# A nanobody against a DUF3019 domain-containing protein

The target is a DUF3019 domain-containing protein.

Target sequence: MYFRRWCYLLLAYPGTLLAEAPQEVTALSAIPNTCVALREGRHCYTEVVLSWQQPTIGNYCLRDATSKYIMQCWLKQQHGVFNYAFDSEQSLSFELFDSNTAKVIATTEVKLQWVYQNRQKKRRWRLF

Starting nanobody, numbered sequentially along the chain: EVQLLESGGGEVQPGGSLRLSCAASGFTSDFPITSWYRQAPGKQREWVSTIWRNGMPEYAESVKGRFTISRDNAKNTLYLQMSSLRAEDTAVYYCAKQVAKPTSENFPPKIYWGQGTLVTVKP

Backbone model:
Amino acid sequence: MYFRRWCYLLLAYPGTLLAEAPQEVTALSAIPNTCVALREGRHCYTEVVLSWQQPTIGNYCLRDATSKYIMQCWLKQQHGVFNYAFDSEQSLSFELFDSNTAKVIATTEVKLQWVYQNRQKKRRWRLF
Amino acid sequence: EVQLLESGGGEVQPGGSLRLSCAASGFTSDFPITSWYRQAPGKQREWVSTIWRNGMPEYAESVKGRFTISRDNAKNTLYLQMSSLRAEDTAVYYCAKQVAKPTSENFPPKIYWGQGTLVTVKP
Repeated sequence: MYFRRWCYLLLAYPGTLLAEAPQEVTALSAIPNTCVALREGRHCYTEVVLSWQQPTIGNYCLRDATSKYIMQCWLKQQHGVFNYAFDSEQSLSFELFDSNTAKVIATTEVKLQWVYQNRQKKRRWRLF
Repeated sequence: EVQLLESGGGEVQPGGSLRLSCAASGFTSDFPITSWYRQAPGKQREWVSTIWRNGMPEYAESVKGRFTISRDNAKNTLYLQMSSLRAEDTAVYYCAKQVAKPTSENFPPKIYWGQGTLVTVKP
């Protein structure tokens, strides 16, 4: 009863987990990804670290998703970091894109949240 | 001295067409990223379209299928062909140019603006 060759092969297969599933790494991230302001409508200020990585060396740029203003580019790189001085009344989104093809690769958001929610919105709910 | 000069703005009826031009001067061997932006009265400036170094166009969703960006490298001129114009397209249209130097390091692009050209689409 020594014919469990799949049992032997399972011990020999740790390499398949290394090469085929590297995709858990986020292509573009923001830390922090939330800016907390005291009241709705107020500007929120924080330093955000935007980090990116790609499996191939290329020419990549980071831009504001709404204004399309390009904040930083990297030539012949596969990772990078940009410190963004967040100052906004709204959530902002950022895009990593390939500057050769104009293909958007990844998007991340810095969400704006408030300590005190707008109480008028709760009163409208009570009418139903 | 880098200069951008827009022209071709005017008044049109809904459904009409206009062609905007942006003449560039003072740019040298750099490979700029060139774009159109617009600003309606009392609103923030918004992105309209970009043409990339490889000639690939990119459009805002609100103008996709109606506007066509192009360039003539021999004339150093950027174009925006606008068709099927709507009242919400009324704005001052700006040419913008971002100069990204190809280096082996991080670099922030520099952005240059034109003076703008007014497009009015009658309601």

Every structure and outcome here is a prediction, and none rests on a binding measurement.

## CDR2 and the base of CDR3

The first step is W52Y/Q98E. In the starting binder, W52 of CDR2 lies against the target's I70, F97 and A102, while Q98 of CDR3 touches I70 and hydrogen-bonds to its backbone. The modelled interface deteriorates, and the starting design stays. The variant has no reliable placement on the target, so its contacts cannot be read. Glutamate would bring a charge beside a nonpolar side chain and remove a hydrogen-bond donor, but either mutation could be responsible.

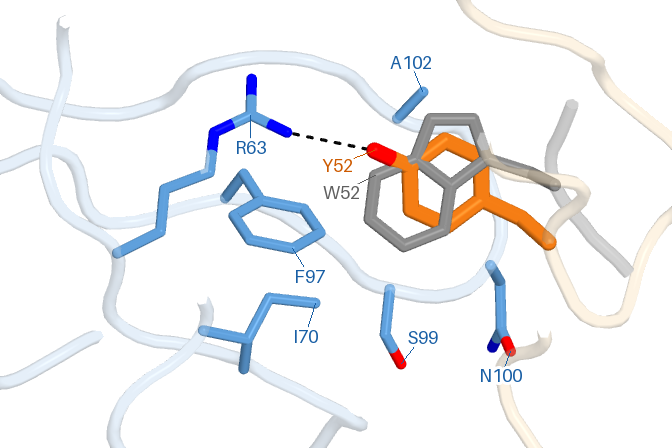
W52Y near the target's I70, F97 and A102, with the old side chain gray, the new one orange and target residues blue. Here and below, any dashes link polar atoms that lie close in one sampled model; only those that persist from model to model count as bonds in the text.

## CDR3 along the target strand

S104R/F107M changes the binder's S104, which has no lasting contact, and F107, whose backbone hydrogen-bonds to that of the target's C73. The modelled interface holds level, and the pair is not kept. R104 only grazes the target's Q72, M107 finds no steady partner, and the binder's P102 now meets the target's L75. That gain may offset the lost backbone bond.

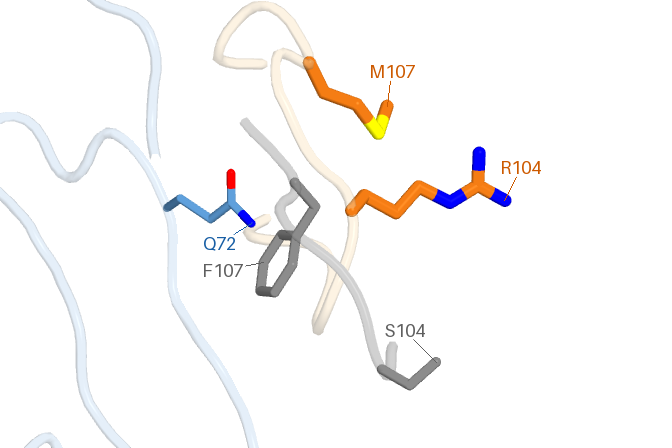
S104R/F107M beside the target's Q72, with the old binder laid onto the new pose.

Next comes Q98I/N106W, which replaces the glutamine bonded to the target's I70 backbone and an asparagine that both touches and hydrogen-bonds to the target's W74. Compared with the start, the modelled interface deteriorates, and both mutations are dropped. No dependable pose emerges. Isoleucine cannot make glutamine's side-chain hydrogen bond, which is one possible cause, though this step does not separate the mutations.

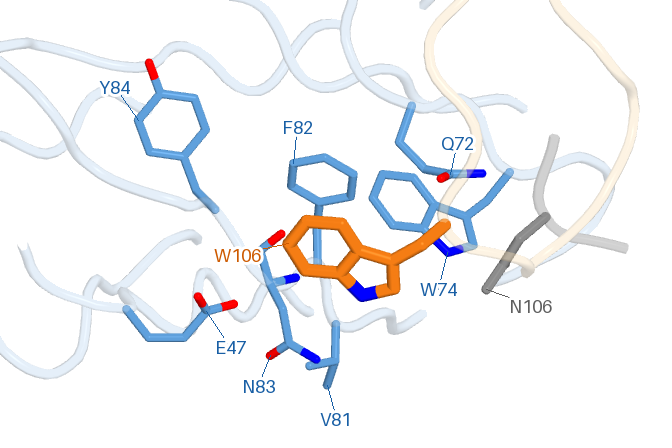
N106W laid onto the earlier design's pose, near the target's Q72, W74 and N83.

N106W/F107I again alters the binder's contact with the target's W74, this time along with the residue paired to the target's C73 backbone. There is little change in the modelled interface, so the start remains the best design so far. W106 rests on the target's N83, and I107 just brushes Q72. Elsewhere, the binder's F31 reaches the target's C61 and C73, and the binder's P109 reaches M71. Since tryptophan is tolerated here, Q98I is the likelier cause of the preceding loss.

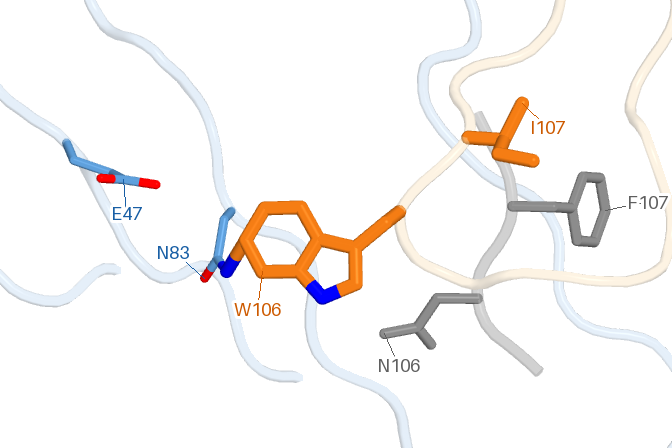
N106W/F107I with the target's E47 and N83, the old binder overlaid on the new pose.

The single mutation T103V acts on a binder threonine in faint contact with the target's L75. It leaves the modelled interface much as it was and is not carried forward. V103 lies against the target's W74, but the binder's P109 leaves the target's I70, suggesting an even trade of nonpolar contacts.

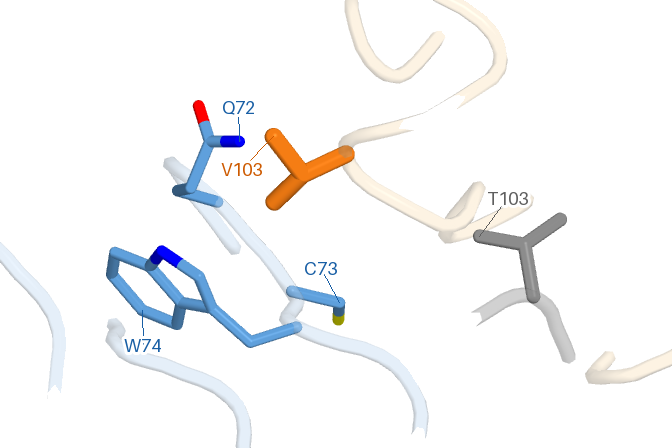
T103V by the target's Q72, C73 and W74, with the old binder laid onto the new pose.

In N106M/I111M, methionine replaces both the binder's asparagine at the target's W74 and its isoleucine against the target's Y69. The modelled interface neither improves nor deteriorates appreciably, and the start is retained. M106 touches the target's Q72, while M111 keeps the Y69 contact. A flexible nonpolar chain appears able to stand in for isoleucine here.

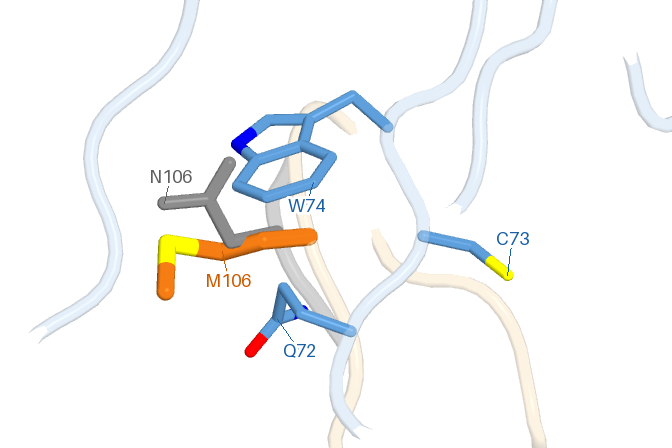
N106M near the target's Q72, C73 and W74.

## Polar contacts of CDR2 and CDR3

E58S replaces the CDR2 glutamate that forms a salt bridge with the target's R63. The modelled interface deteriorates, and E58 stays. The variant cannot be placed with confidence, and here a single mutation accounts for it. Serine is short and uncharged, so the likely reason is that R63 loses its oppositely charged partner.

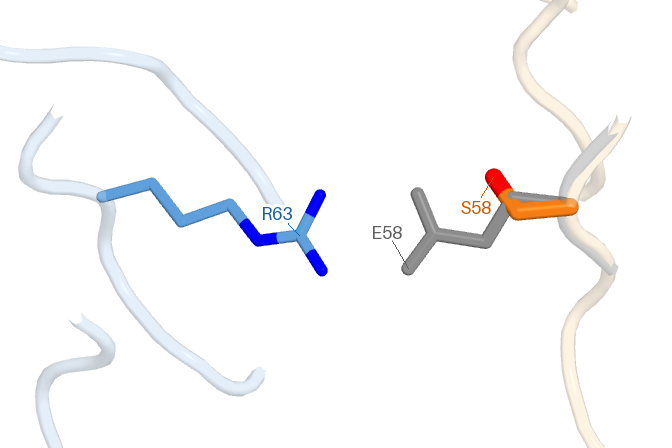
E58S opposite the target's R63, with the variant laid onto the earlier design's pose.

Q98M/I111F changes the binder residues that sit on the target's I70 and Y69, respectively. With this pair the modelled interface deteriorates, so it is set aside. The pose is too uncertain to assign contacts. Methionine has roughly glutamine's length without its amide, which again suggests that the bond to the I70 backbone matters, although the bulk of F111 may also contribute.

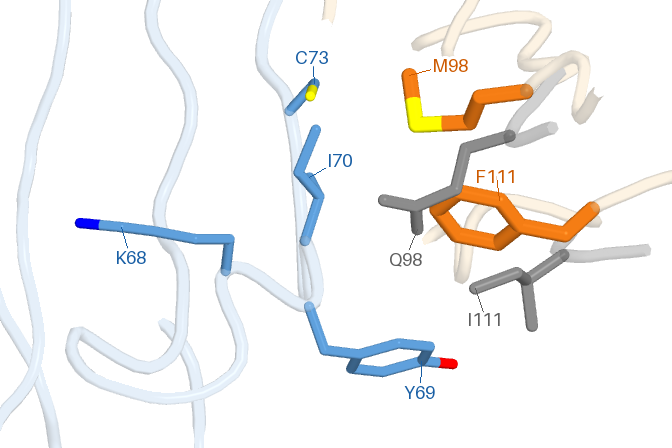
Q98M/I111F with the target's K68, Y69, I70 and C73.

The step N54Q/E58D lengthens the binder amide that hydrogen-bonds to the target's N100 backbone and shortens the acid paired with the target's R63. The modelled interface deteriorates, and neither mutation is kept. No trustworthy arrangement of the chains is predicted. Both functional groups survive, so reach probably matters at one or both sites: a single methylene can move a polar group out of bonding range.

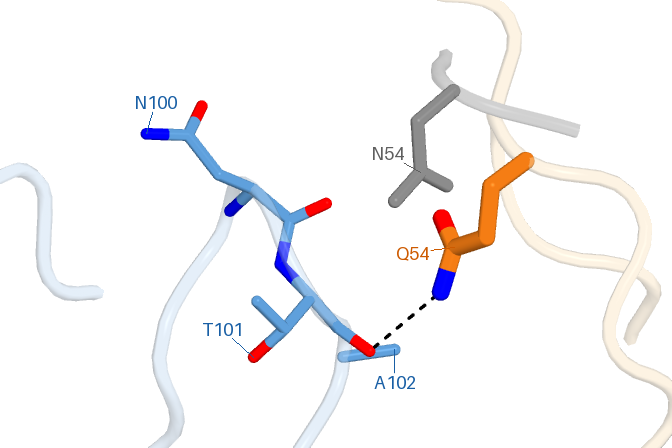
N54Q beside the target's N100, T101 and A102.

Q98L/F107Y alters the binder residues bonded to the target's backbone at I70 and C73. The result is a deterioration of the modelled interface, leaving the start in place. This variant also lacks a reliable pose. Glutamate, isoleucine, methionine and leucine at binder position 98 all share that result, and all lack glutamine's amide donor. The pattern is suggestive, though each comes with a second mutation.

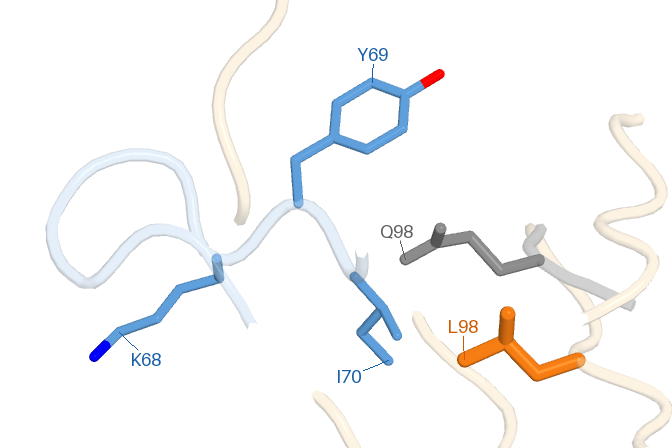
Q98L near the target's K68, Y69 and I70.

## CDR1 and CDR2 at the target's nonpolar patch

W52F/E58S reduces the binder ring that covers the target's I70, F97 and A102, and removes the acid facing the target's R63. The modelled interface deteriorates, and the pair is discarded. No contacts can be assigned with confidence. Because E58S alone does the same, this step says little about phenylalanine.

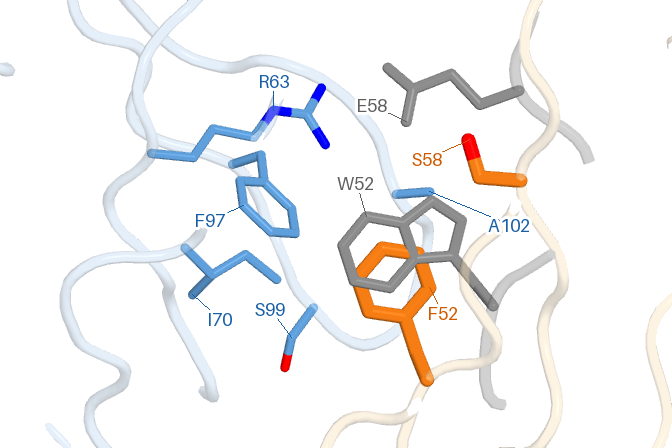
W52F/E58S with the target's R63, I70, F97 and A102.

W52F/P57T makes the same ring change at that patch and replaces a CDR2 proline with no steady target contact. The modelled interface improves greatly, and this becomes the best design so far. F52 keeps the target's F97 and A102 but gives up I70, while T57 has no lasting contact. The binder's I33 now also touches F97, and its M56 meets A102.

The smaller ring may let these neighbours settle closer, or removing proline may relax the loop, so neither mutation can take sole credit. The result also points to E58S as the trouble in the previous step.

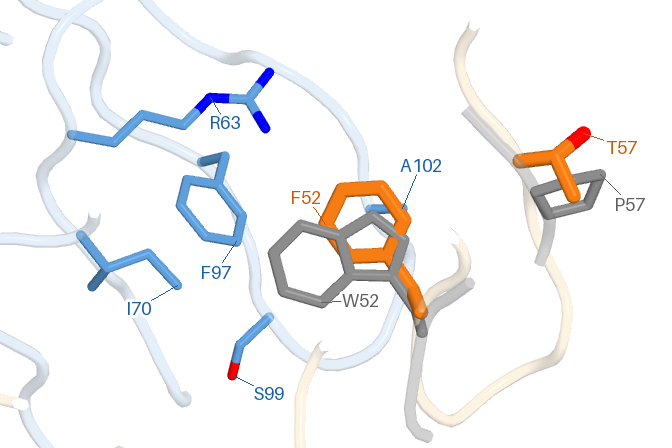
W52F/P57T with the target's R63, I70, F97 and A102.

On this new background, I33V trims one carbon from the CDR1 residue touching the target's I70 and F97. The modelled interface improves again, and V33 joins F52 and T57 in the best design so far. Valine retains I70 and loses F97. The contacts do not explain the gain, though relief of crowding is possible.

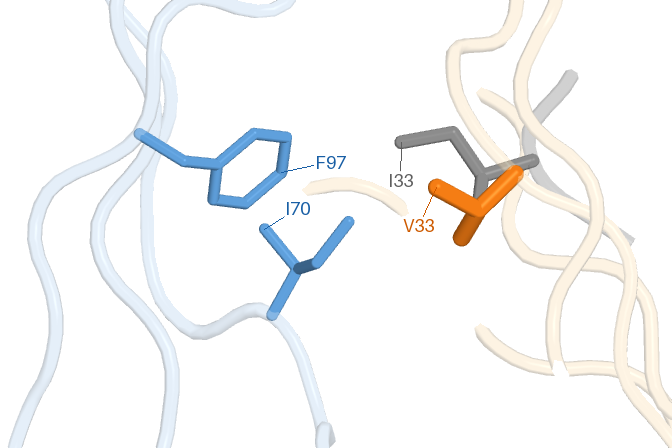
I33V beside the target's I70 and F97.

## The CDR2 ring and the middle of CDR3

F52L/N106D changes the binder's ring on the target's F97 and A102, together with an asparagine that now rests on the target's W74 without a hydrogen bond. The modelled interface deteriorates sharply, and both mutations are dropped. L52 reaches only A102, while D106 touches and hydrogen-bonds to W74. The binder's W47 gains contact with the target's S67, but its Q98 loses a bond to the target's K68 backbone and its P109 leaves the target's C73. Lost aromatic contact with F97 is a plausible cause, although the new negative charge cannot be excluded.

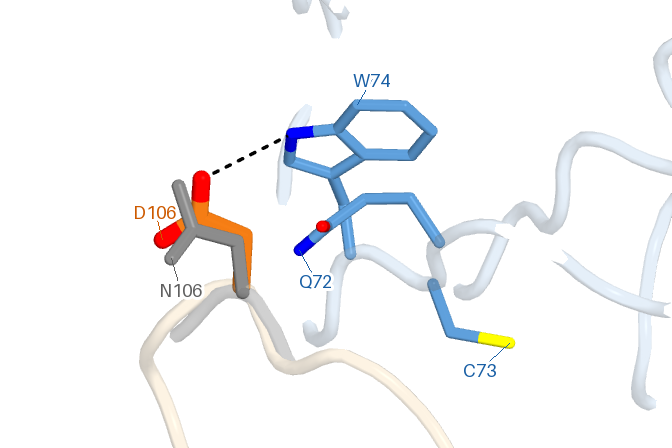
N106D near the target's Q72, C73 and W74.

E105R/P108R places two arginines in CDR3. The binder's E105 pairs backbone to backbone with the target's L75 and both touches and hydrogen-bonds to Q77, while its P108 only skims the target's M71 and Q72. The modelled interface improves, and both mutations are kept.

R105 preserves the backbone pairing, lies along the target's L75 and K76, and hydrogen-bonds to the K76 backbone. R108 makes only glancing contact with M71. The binder's F31 gains the target's I70, and its N106 bonds to Q77. Arginine's long chain and terminal donors may suit position 105, but that mutation is not tested alone. The binder's Q98 loses its K68 bond here too, so that loss by itself is unlikely to explain the previous step.

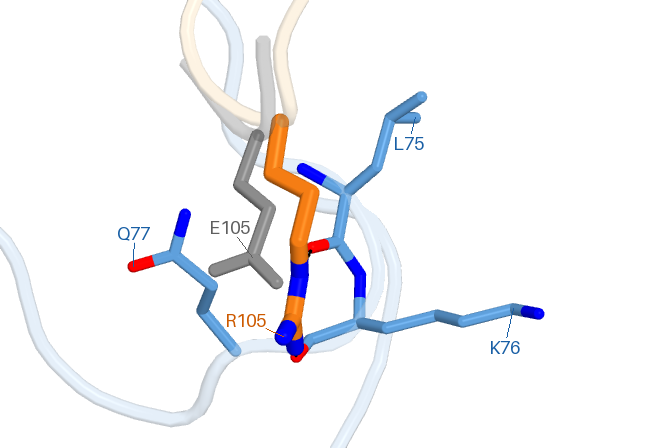
E105R with the target's L75, K76 and Q77.

## The whole interface

The best design overall carries I33V/W52F/P57T/E105R/P108R. Its modelled interface is greatly improved over the start and is predicted with confidence.

Final sequence: EVQLLESGGGEVQPGGSLRLSCAASGFTSDFPVTSWYRQAPGKQREWVSTIFRNGMTEYAESVKGRFTISRDNAKNTLYLQMSSLRAEDTAVYYCAKQVAKPTSRNFRPKIYWGQGTLVTVKP

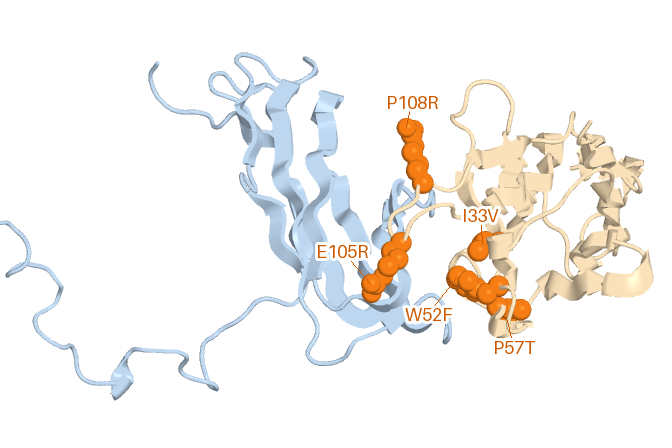
The final complex, with the target pale blue, the binder pale orange and side chains that differ from the start as orange spheres.

The predictions favor compact nonpolar packing over the target's I70, F97 and A102. On the binder, this means valine at 33 and phenylalanine at 52, the latter together with T57 and supported by F31 and M56. They also favor keeping the binder's E58 opposite the target's R63 and, on evidence from paired mutations, its Q98 and N54 at the target's I70 and N100 backbones.

Along the target strand, the favored CDR3 pairs its backbone at 105 and 107 with L75 and C73, and carries arginine at both 105 and 108. Binder positions 103, 104, 106, 107 and 111 tolerate some substitutions without predicted gain. The framework residues Y37 and W47 contact the target's S67 and K68 but remain untested.

The predictions argue most directly against serine at binder position 58, and consistently against variants that lose the amide at 98. They also disfavor changing polar reach with N54Q/E58D and, by a large margin, combining leucine at 52 with aspartate at 106.